Target, a Minor tail protein from Caudoviricetes (the sequence may be one domain of it): MSLEEVENTRMIRTEHGWIPEPELDPAWPDLVKLRWNAALIRDETGLSVTVHEANYSIGGVQQTGWYSVRLRYGMTSSVSVAHSYDSAWTYLNGIRAGAQAVQNQ
Starting antibody Fv, heavy chain (HC) and light chain (LC): VH: EVQLVESGGGLIQPGGSLRLSCAASGLFIDDYDMHWVRQAPGKGLEWVSVLYDSGKTYYADSVKGRFTISRNNSKNTLYLQMNSLRAEDTAIYYCARDFGLGLDSWGQGTLVTVSS VL: DIQMTQSPSSVSASVGDRVTITCRASQGISNYLAWYQQKPGKAPQLLIYAASRLKSGVPPRFSGSGSGTDFTLTITSLQPEDFASYYCQQVNYGGPKTFGGGTKVEIK

Backbone model:
């Protein structure tokens, strides 16, 4: 592993110490990257969070690159407004942080 | 608890048709990509089809044009319509949920036997 | 379609042994690889996703490694419940999700 590769490696905390976070393939579609983050949140917190392509239209033309985040609560759900990739990523991390704060109480 | 329950398997003659069902509970099938995977007796796993939550579908080459994956969200049920069945379609058919990076919930399977 | 070549097809081992199973993709799949365990008469169960991440509840004696085309599943100390068949699957987005041919781990 080159020095540049070491500097770009993200670390995550586990019960056994710090390990490298698996690097996302930059060629992955944005939806897949978001679903990766959502899957981590489900595994870490137990929340039923999923990511979907959003129905977002300008002038009747469906736009790509917009996402919604869905949370399920038993028989009901909430669905976020449409987010860009970066906004959806930040939104997911907020869900993670909020869930972890509650669980640590 | 997530549960997937397949049904609709049975004995059928070559050229016949069957529709398999997968009833889901503990998850909403429109939240996830859903798959059919089959396993011939004594053989390995063979991926058959996926229905993405968007509604897009993909099929293994061996079943294209003969099999159709679909869902009914109000019944929370996934389907596999199998037409023009052949002896080599004989298998246990599983439905499975794709959590994004793998199939983390599987049904018990339903046996389809295609024999003259 | 991406072909998955899995080896060995079978291995005979004793409790406590280290077992290594390999999977090779016919083209690069990054870390889009999952490993499954299947016991006789049962549905498969997910062990590992993203090549190296253990599914919740999977014992730490299981580990996965690899990226690109070459992947490995390792069981560091076989237990009686680990005698089963193991499958890799490429789960690359937007296409077929092919399985490897499987590896049967049998008691010696």
């Amino acid at each position: 592993m080159s020095l540049e590769e070491v500097e770009n490696t993200r670390m995550i905390r586990t019960e056994h110490g710090w390990i490298p976070e698996p690097e996302l393939d930059p060629a992955w579609p944005d939806l897949v990257k978001l679903r990766w983050n959502a899957a981590l949140i489900r595994d870490e917190t137990g929340l039923s969070v999923t990511v979907h392509e959003a129905n977002y239209s300008i002038g009747g033309v469906q736009q790509t690159g917009w996402y919604s985040v869905r949370l399920r609560y038993g028989m009901t759900s909430s669905v976020s407004v449409a987010h860009s990739y970066d906004s959806a990523w930040t939104y997911l991390n907020g869900i993670r942080a909020g869930a972890q704060a509650v669980q640590n109480q | 608890e997530v549960q997937l329950v397949e049904s609709g398997g049975g004995l059928i003659q070559p050229g016949g048709s069957l529709r398999l069902s997968c009833a889901a509970s503990g998850l909403f099938i429109d939240d996830y990509d859903m798959h059919w995977v089959r396993q011939a007796p004594g053989k390995g796993l063979e991926w058959v089809s996926v229905l993405y939550d968007s509604g897009k579908t993909y099929y293994a080459d061996s079943v294209k044009g003969r099999f159709t994956i679909s869902r009914n969200n109000s019944k929370n049920t996934l389907y596999l319509q199998m037409n023009s069945l052949r002896a080599e379609d004989t298998a246990i058919y599983y439905c499975a949920r794709d959590f994004g990076l793998g199939l983390d919930s599987w049904g018990q399977g339903t046996l389809v036997t295609v024999s003259s | 379609d991406i072909q998955m070549t899995q080896s060995p097809s079978s291995v005979s081992a004793s409790v406590g042994d280290r077992v290594t199973i390999t999977c090779r993709a016919s083209q690069g799949i990054s870390n889009y690889l999952a490993w499954y365990q299947q016991k006789p008469g049962k549905a498969p169960q997910l062990l590992i996703y993203a090549a190296s991440r253990l599914k919740s509840g999977v014992p730490p004696r299981f580990s996965g490694s690899g990226s690109g085309t070459d992947f490995t599943l390792t069981i560091t100390s076989l237990q009686p419940e680990d005698f089963a068949s193991y499958y890799c699957q490429q789960v690359n987005y937007g296409g077929p999700k092919t399985f490897g041919g499987g590896t049967k781990v049998e008691i010696k």

Residues were numbered sequentially along each chain as shown, so antibody positions may differ from those of standard schemes. Binder residues are marked HC or LC, and all others belong to the target. Nothing here was measured: the structures and the binding outcomes were both computed, the latter from how favourably a model judged each interface.

The site combined a helical face (Leu31, Val32, Arg35, Trp36, Ala39, Arg42), strand residues (Thr50 to Glu53, Arg70, Arg72) and loop residues that included Asp25, Trp28 and Pro29. It was therefore rich in arginine, with exposed tryptophan and aliphatic surface alongside. In the starting design, HC Asp30 and HC Asp31 formed salt bridges with Arg72, HC Asp31 also reached Arg70, and HC Asp33 and HC Asp53 paired with Arg35. HC Phe99 and HC Leu101, in CDR-H3, lay against Ala39 and Trp36. The light chain covered the other side, where LC Asn31 and LC Tyr32 met Trp28 and LC Ser30 hydrogen-bonded to Asp25.

The first candidate carried the mutations HC F28N and LC S30G, in CDR-H1 and CDR-L1. Its predicted affinity was essentially unchanged, and the starting design remained the current lead. HC Phe28 had rested against Arg72; HC Asn28 kept that contact and added a hydrogen bond to the same arginine. LC Ser30 had touched and hydrogen-bonded to Asp25, whereas LC Gly30, with no side chain, held no lasting contact. A polar gain on one chain may have offset a polar loss on the other, although the pair could not show this.

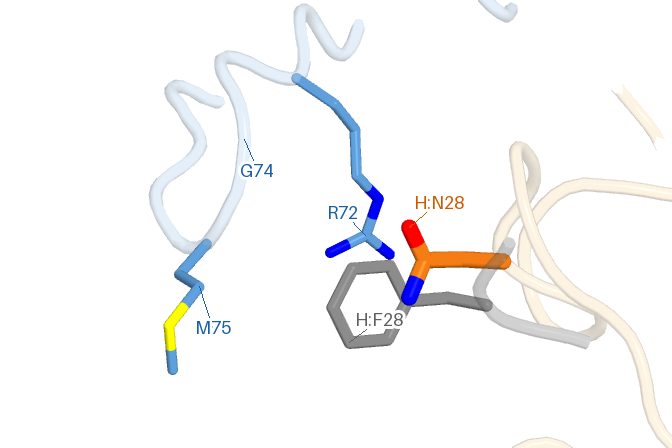
Close-up of HC F28N near Arg72, Gly74 and Met75 of the target, with the old side chain in gray, the new one in orange and the target's residues in blue. Here and below, any dashes link polar atoms that lie close in one sampled model; the text counts only contacts that most of the models share.

Next came HC F99R in CDR-H3 together with LC N31F in CDR-L1. This candidate was predicted to bind more weakly, so the lead did not change. HC Phe99 had sat against Ala39, its backbone hydrogen-bonded to Arg42, and LC Asn31 had lain against Trp28. The model placed the variant too uncertainly for its new contacts to be read. A plausible reason is that HC Arg99 brought positive charge close to Arg42, but the share of each mutation was not separated.

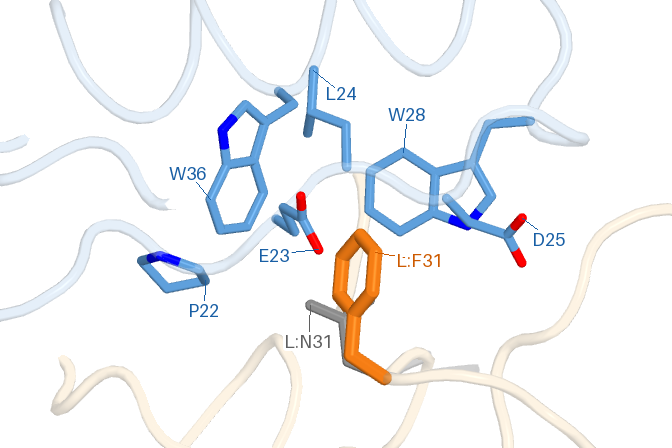
Close-up of LC N31F, laid onto the earlier design's pose, near Asp25, Trp28 and Trp36 of the target.

The mutations HC D30E and LC Y32G, again in the first CDR of each chain, were then combined. This candidate was predicted to bind more tightly, and it became the current lead. HC Glu30 preserved the salt bridge that HC Asp30 had made with Arg72, as expected of a side chain with the same charge and one more carbon. LC Tyr32 had covered Trp28 and Val32, while LC Gly32 left only a marginal contact with Trp28. The predicted gain thus came despite a loss of light-chain contact, and the contacts did not reveal which mutation produced it.

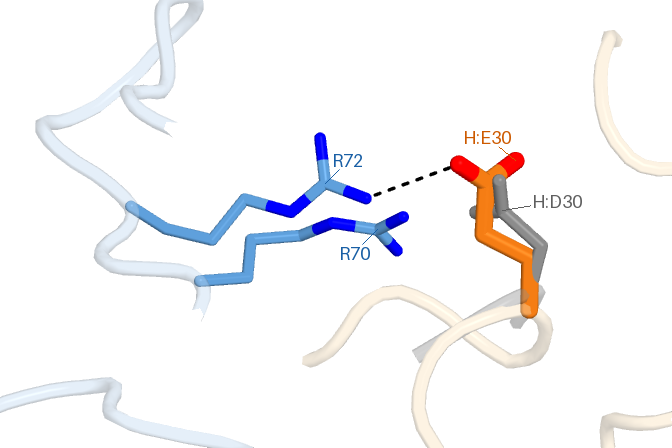
Close-up of HC D30E near Arg70 and Arg72 of the target.

LC S56T, in CDR-L2, was tried alone. By the model, this candidate was neither more nor less likely to bind, and the lead stayed in place. LC Ser56 had lain against Asp43, and LC Thr56 formed a hydrogen bond to it. Both side chains are small and carry a hydroxyl, so the exchange was chemically mild, which may be why the extra bond brought no visible benefit.

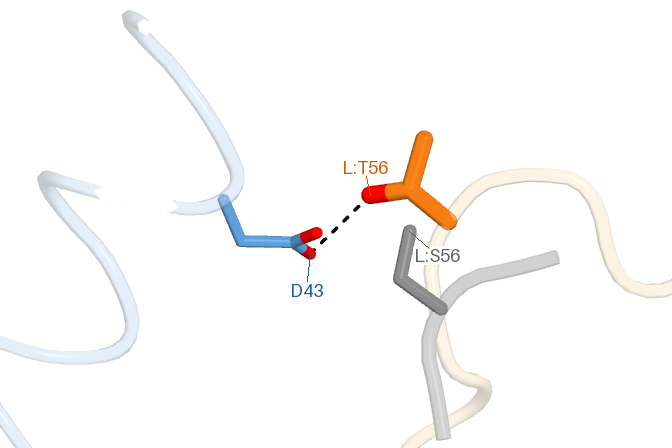
Close-up of LC S56T near Asp43 of the target.

Two CDR-H1 mutations, HC F28M and HC Y32V, made up the following candidate. Predicted affinity was lower, and the lead was retained. HC Met28 still covered Arg72 much as the phenylalanine had. HC Tyr32, by contrast, had spread over Arg42 and Thr50, and HC Val32 kept no lasting contact with the target. The smaller valine probably could not fill the space left by the aromatic ring, which made position 32 the likelier source of the loss, though the two mutations were not tested apart here.

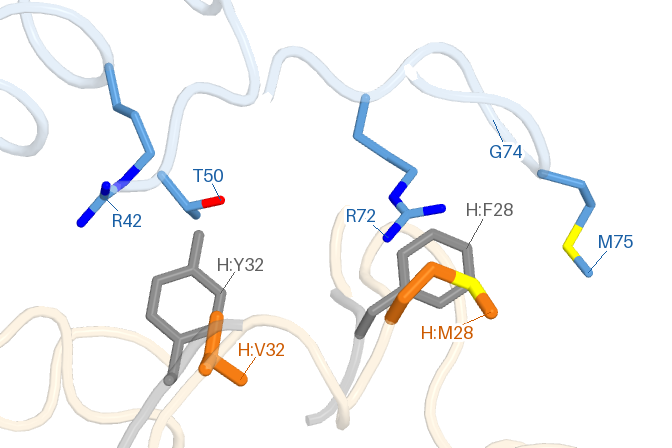
Close-up of HC F28M and HC Y32V near Arg42, Thr50 and Arg72 of the target.

HC D31T in CDR-H1 was paired with HC L101S in CDR-H3. The model judged this candidate far less likely to bind, and it was not carried forward. In the lead, HC Asp31 formed salt bridges with Arg70 and Arg72 and touched Thr50, while HC Leu101 lay among Trp28, Val32 and Trp36. No trustworthy placement was obtained for the variant. The pair removed a negative charge facing two arginines and a greasy side chain facing a greasy surface; either loss could have been costly, and their shares remained unknown.

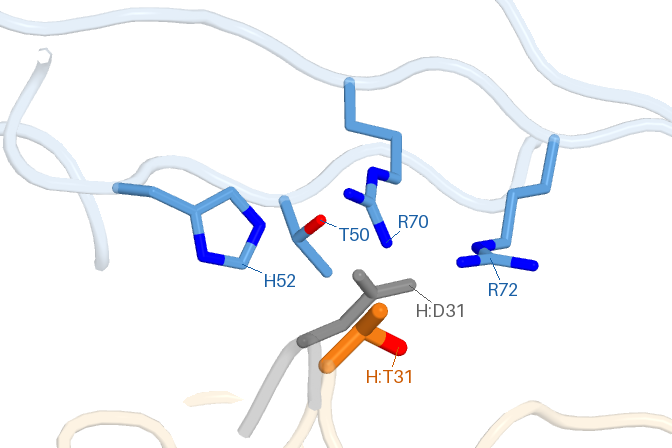
Close-up of HC D31T near Thr50, Arg70 and Arg72 of the target.

Another pair joined HC D33T in CDR-H1 to HC G100Y in CDR-H3. It was predicted to bind more weakly, leaving the lead as it was. HC Asp33 had held a salt bridge with Arg35, and HC Thr33, which is uncharged, made no lasting contact. HC Gly100 had scarcely met Val32, whereas HC Tyr100 lay against Arg35. The aromatic contact apparently did not make up for the missing charge pair, although the bulk of the new tyrosine may also have contributed.

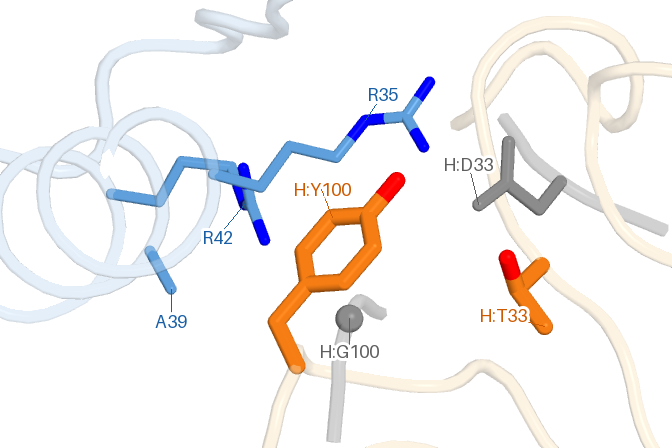
Close-up of HC D33T and HC G100Y near Arg35, Ala39 and Arg42 of the target.

HC F28W, in CDR-H1, was tested alone. Predicted affinity held level, and the lead was kept. The tryptophan covered Arg72 as the phenylalanine had, one aromatic ring system replacing another. Small shifts appeared on the light chain, where LC Asn31 gained a contact with Asp25 while LC Ser30 lost one there. The larger ring seems to have offered this arginine nothing that the smaller one lacked.

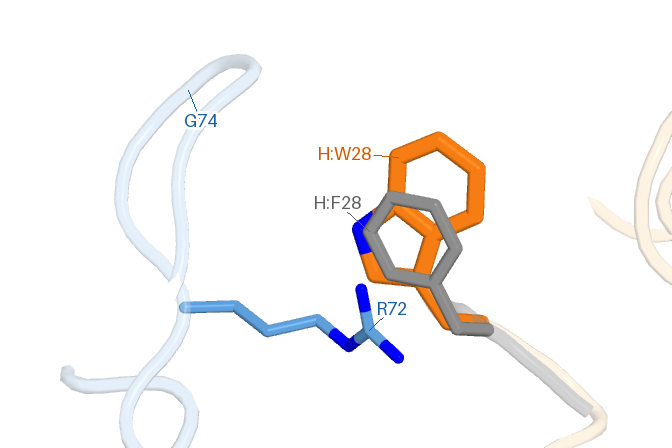
Close-up of HC F28W near Arg72 and Gly74 of the target.

The single mutation LC N31S, in CDR-L1, came next. This candidate was predicted to bind more tightly and became the current lead. LC Asn31 had hydrogen-bonded to Trp28 through its side chain and to Asp25 through its backbone. LC Ser31 kept both bonds and added one from its side chain to Asp25, while LC Tyr93 lost its contact with Pro29. The small hydroxyl side chain may simply have suited this polar spot better than the bulkier amide. Because nothing else was changed, the predicted gain belonged to this mutation.

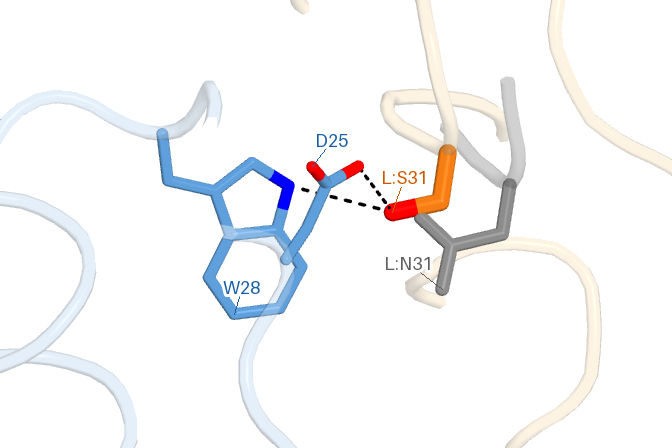
Close-up of LC N31S near Asp25 and Trp28 of the target.

HC D33E in CDR-H1 and LC G32L in CDR-L1 were introduced together. Predicted affinity was higher, and the pair was carried forward as the current lead. HC Glu33 maintained the salt bridge with Arg35. LC Gly32 had hardly met Trp28, and LC Leu32 now lay firmly against it. HC Asp53 also gained a contact with His52, while LC Ser30 lost its hydrogen bond to Asp25. The new hydrophobic contact with tryptophan was a reasonable candidate for the cause, but the glutamate could not be ruled out.

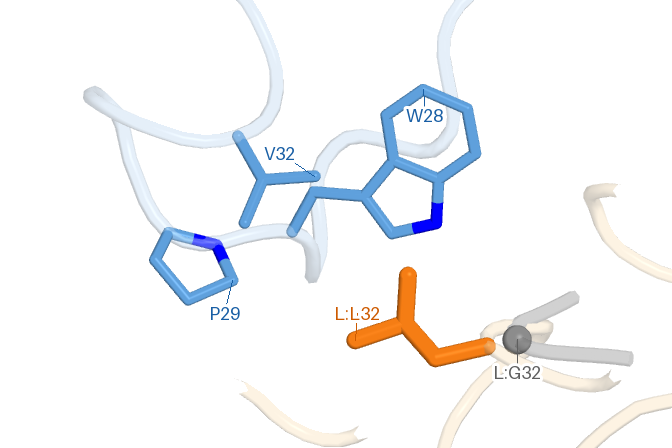
Close-up of LC G32L near Trp28, Pro29 and Val32 of the target.

HC F28Y and HC I29L, neighbours in CDR-H1, formed the next candidate. The model saw no real difference in predicted binding, and the lead stood. HC Tyr28 remained against Arg72, and its side chain added a hydrogen bond to the backbone of Gly74. HC Ile29 had made no lasting contact with the target, nor did HC Leu29. The added bond did not register as stronger predicted binding, perhaps because it lay at the margin of the site.

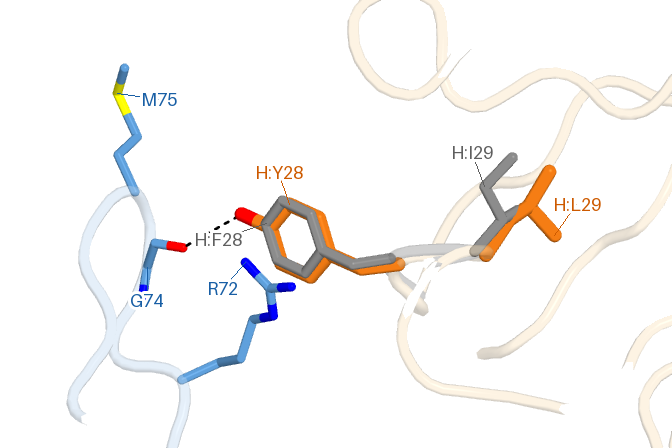
Close-up of HC F28Y and HC I29L near Arg72, Gly74 and Met75 of the target.

HC Y32F, in CDR-H1, removed a single hydroxyl group. The candidate was predicted to bind about as well as the lead, which was kept. HC Phe32 covered Arg42 and Thr50 just as the tyrosine had, and the backbone of HC Phe99 gained a hydrogen bond to Arg42. The hydroxyl therefore appeared dispensable, and the ring was probably the part that mattered. That reading agrees with the weaker prediction for the pair containing HC Val32, which had lost both contacts.

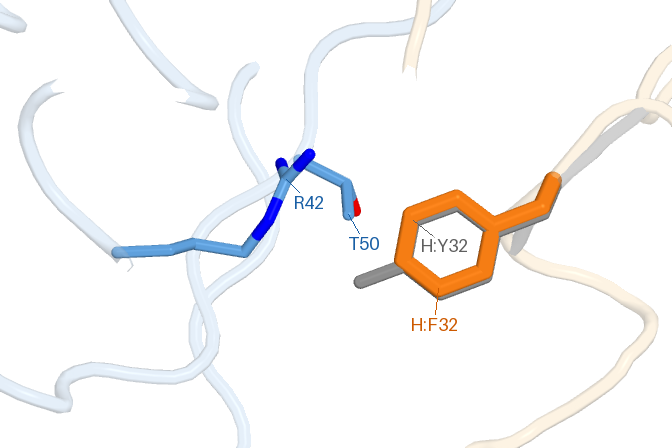
Close-up of HC Y32F near Arg42 and Thr50 of the target.

HC F28T, also in CDR-H1, was made alone. It left predicted affinity about where it had been, and the lead was unchanged. The small, polar threonine still touched Arg72. Since a side chain so unlike phenylalanine gave a similar result, this position probably contributed little that depended on an aromatic ring.

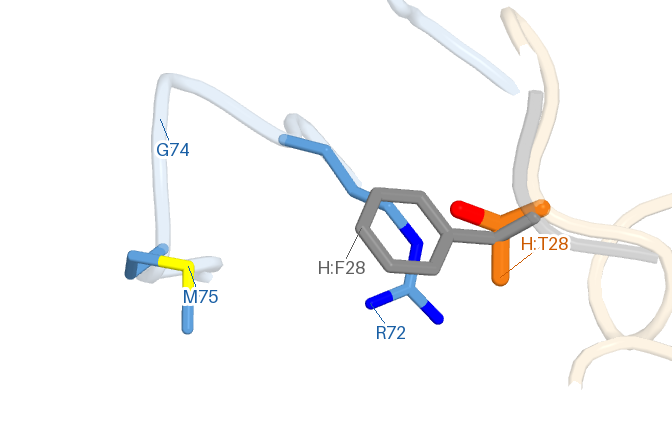
Close-up of HC F28T near Arg72, Gly74 and Met75 of the target.

HC L101E in CDR-H3 and LC S31G in CDR-L1 were combined. This candidate was less likely to bind, by the model, and the lead was retained. HC Leu101 had lain among Trp28, Val32 and Trp36; HC Glu101 turned to Ala39 and formed a salt bridge with Arg42. LC Ser31 had hydrogen-bonded to Asp25 and Trp28, and LC Gly31 kept only a faint contact with Trp28. A new charge pair evidently did not repay the combined loss of hydrophobic cover and polar bonds, whose separate costs were not resolved.

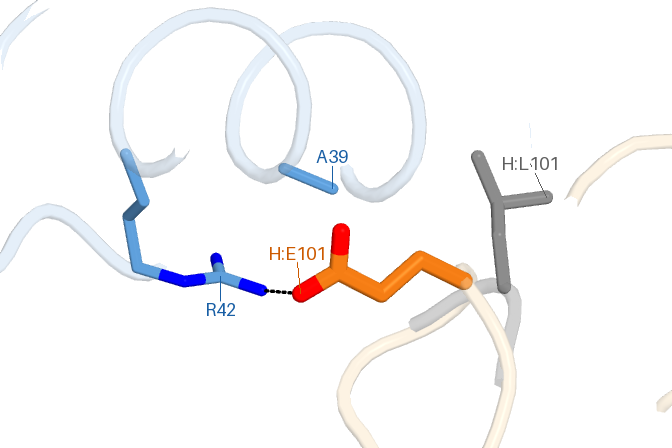
Close-up of HC L101E near Ala39 and Arg42 of the target, with the old binder laid onto the new pose.

LC L32Y, in CDR-L1, was tested alone and restored the residue of the starting design. This candidate was predicted to bind much more weakly, and the lead was kept. LC Leu32 had covered Trp28, and LC Tyr32 covered both Trp28 and Val32. Elsewhere, LC Lys55 even gained a salt bridge with Asp43. The contacts therefore did not explain the large drop; they suggested, if anything, the opposite.

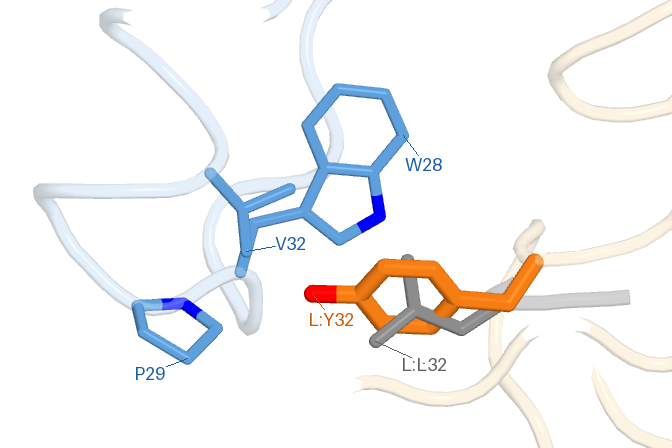
Close-up of LC L32Y near Trp28, Pro29 and Val32 of the target.

Two CDR-H3 mutations, HC F99W and HC L101F, were made together. Predicted affinity was on a par with the lead, which did not change. HC Trp99 still lay against Ala39, and its backbone hydrogen-bonded to Arg42. HC Phe101 kept the contacts of HC Leu101 with Trp28, Val32 and Trp36. Both positions had exchanged one large hydrophobic side chain for another, which probably accounts for the similar result.

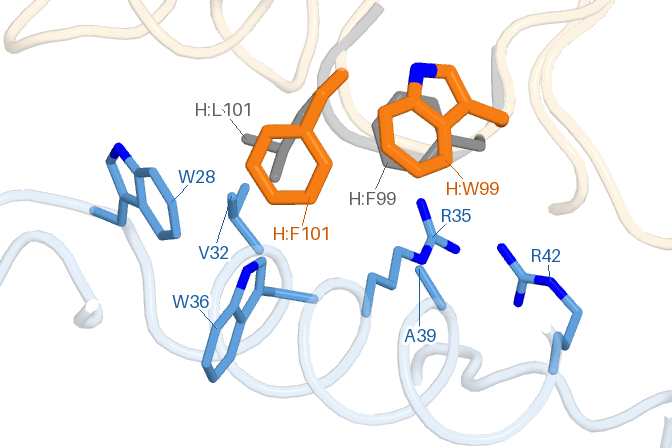
Close-up of HC F99W and HC L101F near Trp28, Val32, Trp36, Ala39 and Arg42 of the target.

HC F28G in CDR-H1 was joined to LC Y49I, in the light-chain framework. The two were predicted to bind no better and no worse than the lead, which stayed as it was. HC Gly28 retained only a trace of the contact with Arg72. LC Tyr49 had brushed Trp36, and LC Ile49 lay more firmly against it, while LC Tyr93 lost its contact with Val32. The aliphatic contact may have compensated for the glycine, or neither position may have carried much weight.

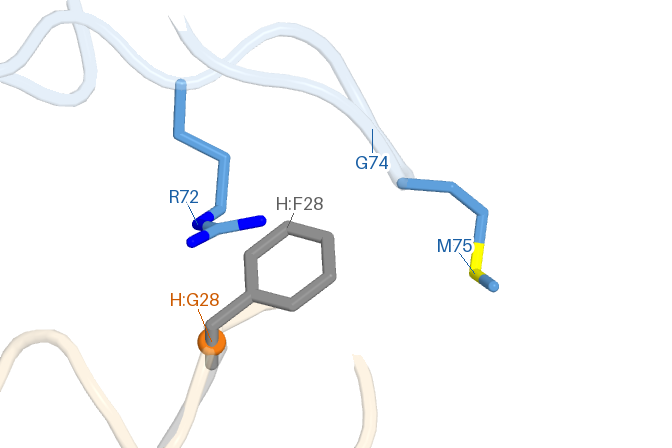
Close-up of HC F28G near Arg72, Gly74 and Met75 of the target.

The best design overall was the lead set by HC D33E and LC G32L, here with both chains: VH: EVQLVESGGGLIQPGGSLRLSCAASGLFIEDYEMHWVRQAPGKGLEWVSVLYDSGKTYYADSVKGRFTISRNNSKNTLYLQMNSLRAEDTAIYYCARDFGLGLDSWGQGTLVTVSS VL: DIQMTQSPSSVSASVGDRVTITCRASQGISSLLAWYQQKPGKAPQLLIYAASRLKSGVPPRFSGSGSGTDFTLTITSLQPEDFASYYCQQVNYGGPKTFGGGTKVEIK

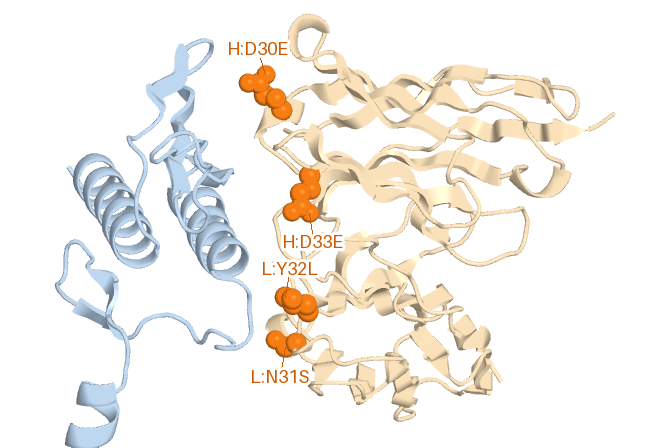
The whole final complex, with the target in pale blue, the binder in pale orange and the side chains that differ from the start shown as orange spheres.

It differed from the starting design by HC D30E, HC D33E, LC N31S and LC Y32L, and its predicted affinity was far higher.

Taken together, the predictions favored a binder that sets acidic side chains in CDR-H1 against the target's arginines. Glutamate served at HC 30 and HC 33, facing Arg72 and Arg35, and aspartate at HC 31, facing Arg70 and Arg72. Uncharged threonine at HC 31 or HC 33 appeared only in candidates predicted to be weaker, though always beside a second mutation. HC Asp53 also paired with Arg35 but was never varied.

At HC 32 the predictions favored an aromatic ring, with or without its hydroxyl. HC 101 suited leucine or phenylalanine against Trp28, Val32 and Trp36, whereas serine and glutamate there accompanied predicted losses. HC 99 accepted phenylalanine or tryptophan beside Ala39, and arginine, close to Arg42, looked unwise; these readings also rest on paired mutations. HC 28 was permissive, since very different side chains left the prediction level.

On the light chain, the clearest preference was for serine over asparagine at LC 31, beside Asp25 and Trp28. Phenylalanine and glycine at that position occurred only in pairs predicted to be weaker. At LC 32, leucine was strongly favored over tyrosine, for reasons the contacts did not show. What the predictions advised against was removing negative charge opposite the arginines, adding positive charge near them, replacing the hydrophobic residue at HC 101 with a polar one, and assuming that a longer list of contacts would bring a higher predicted affinity.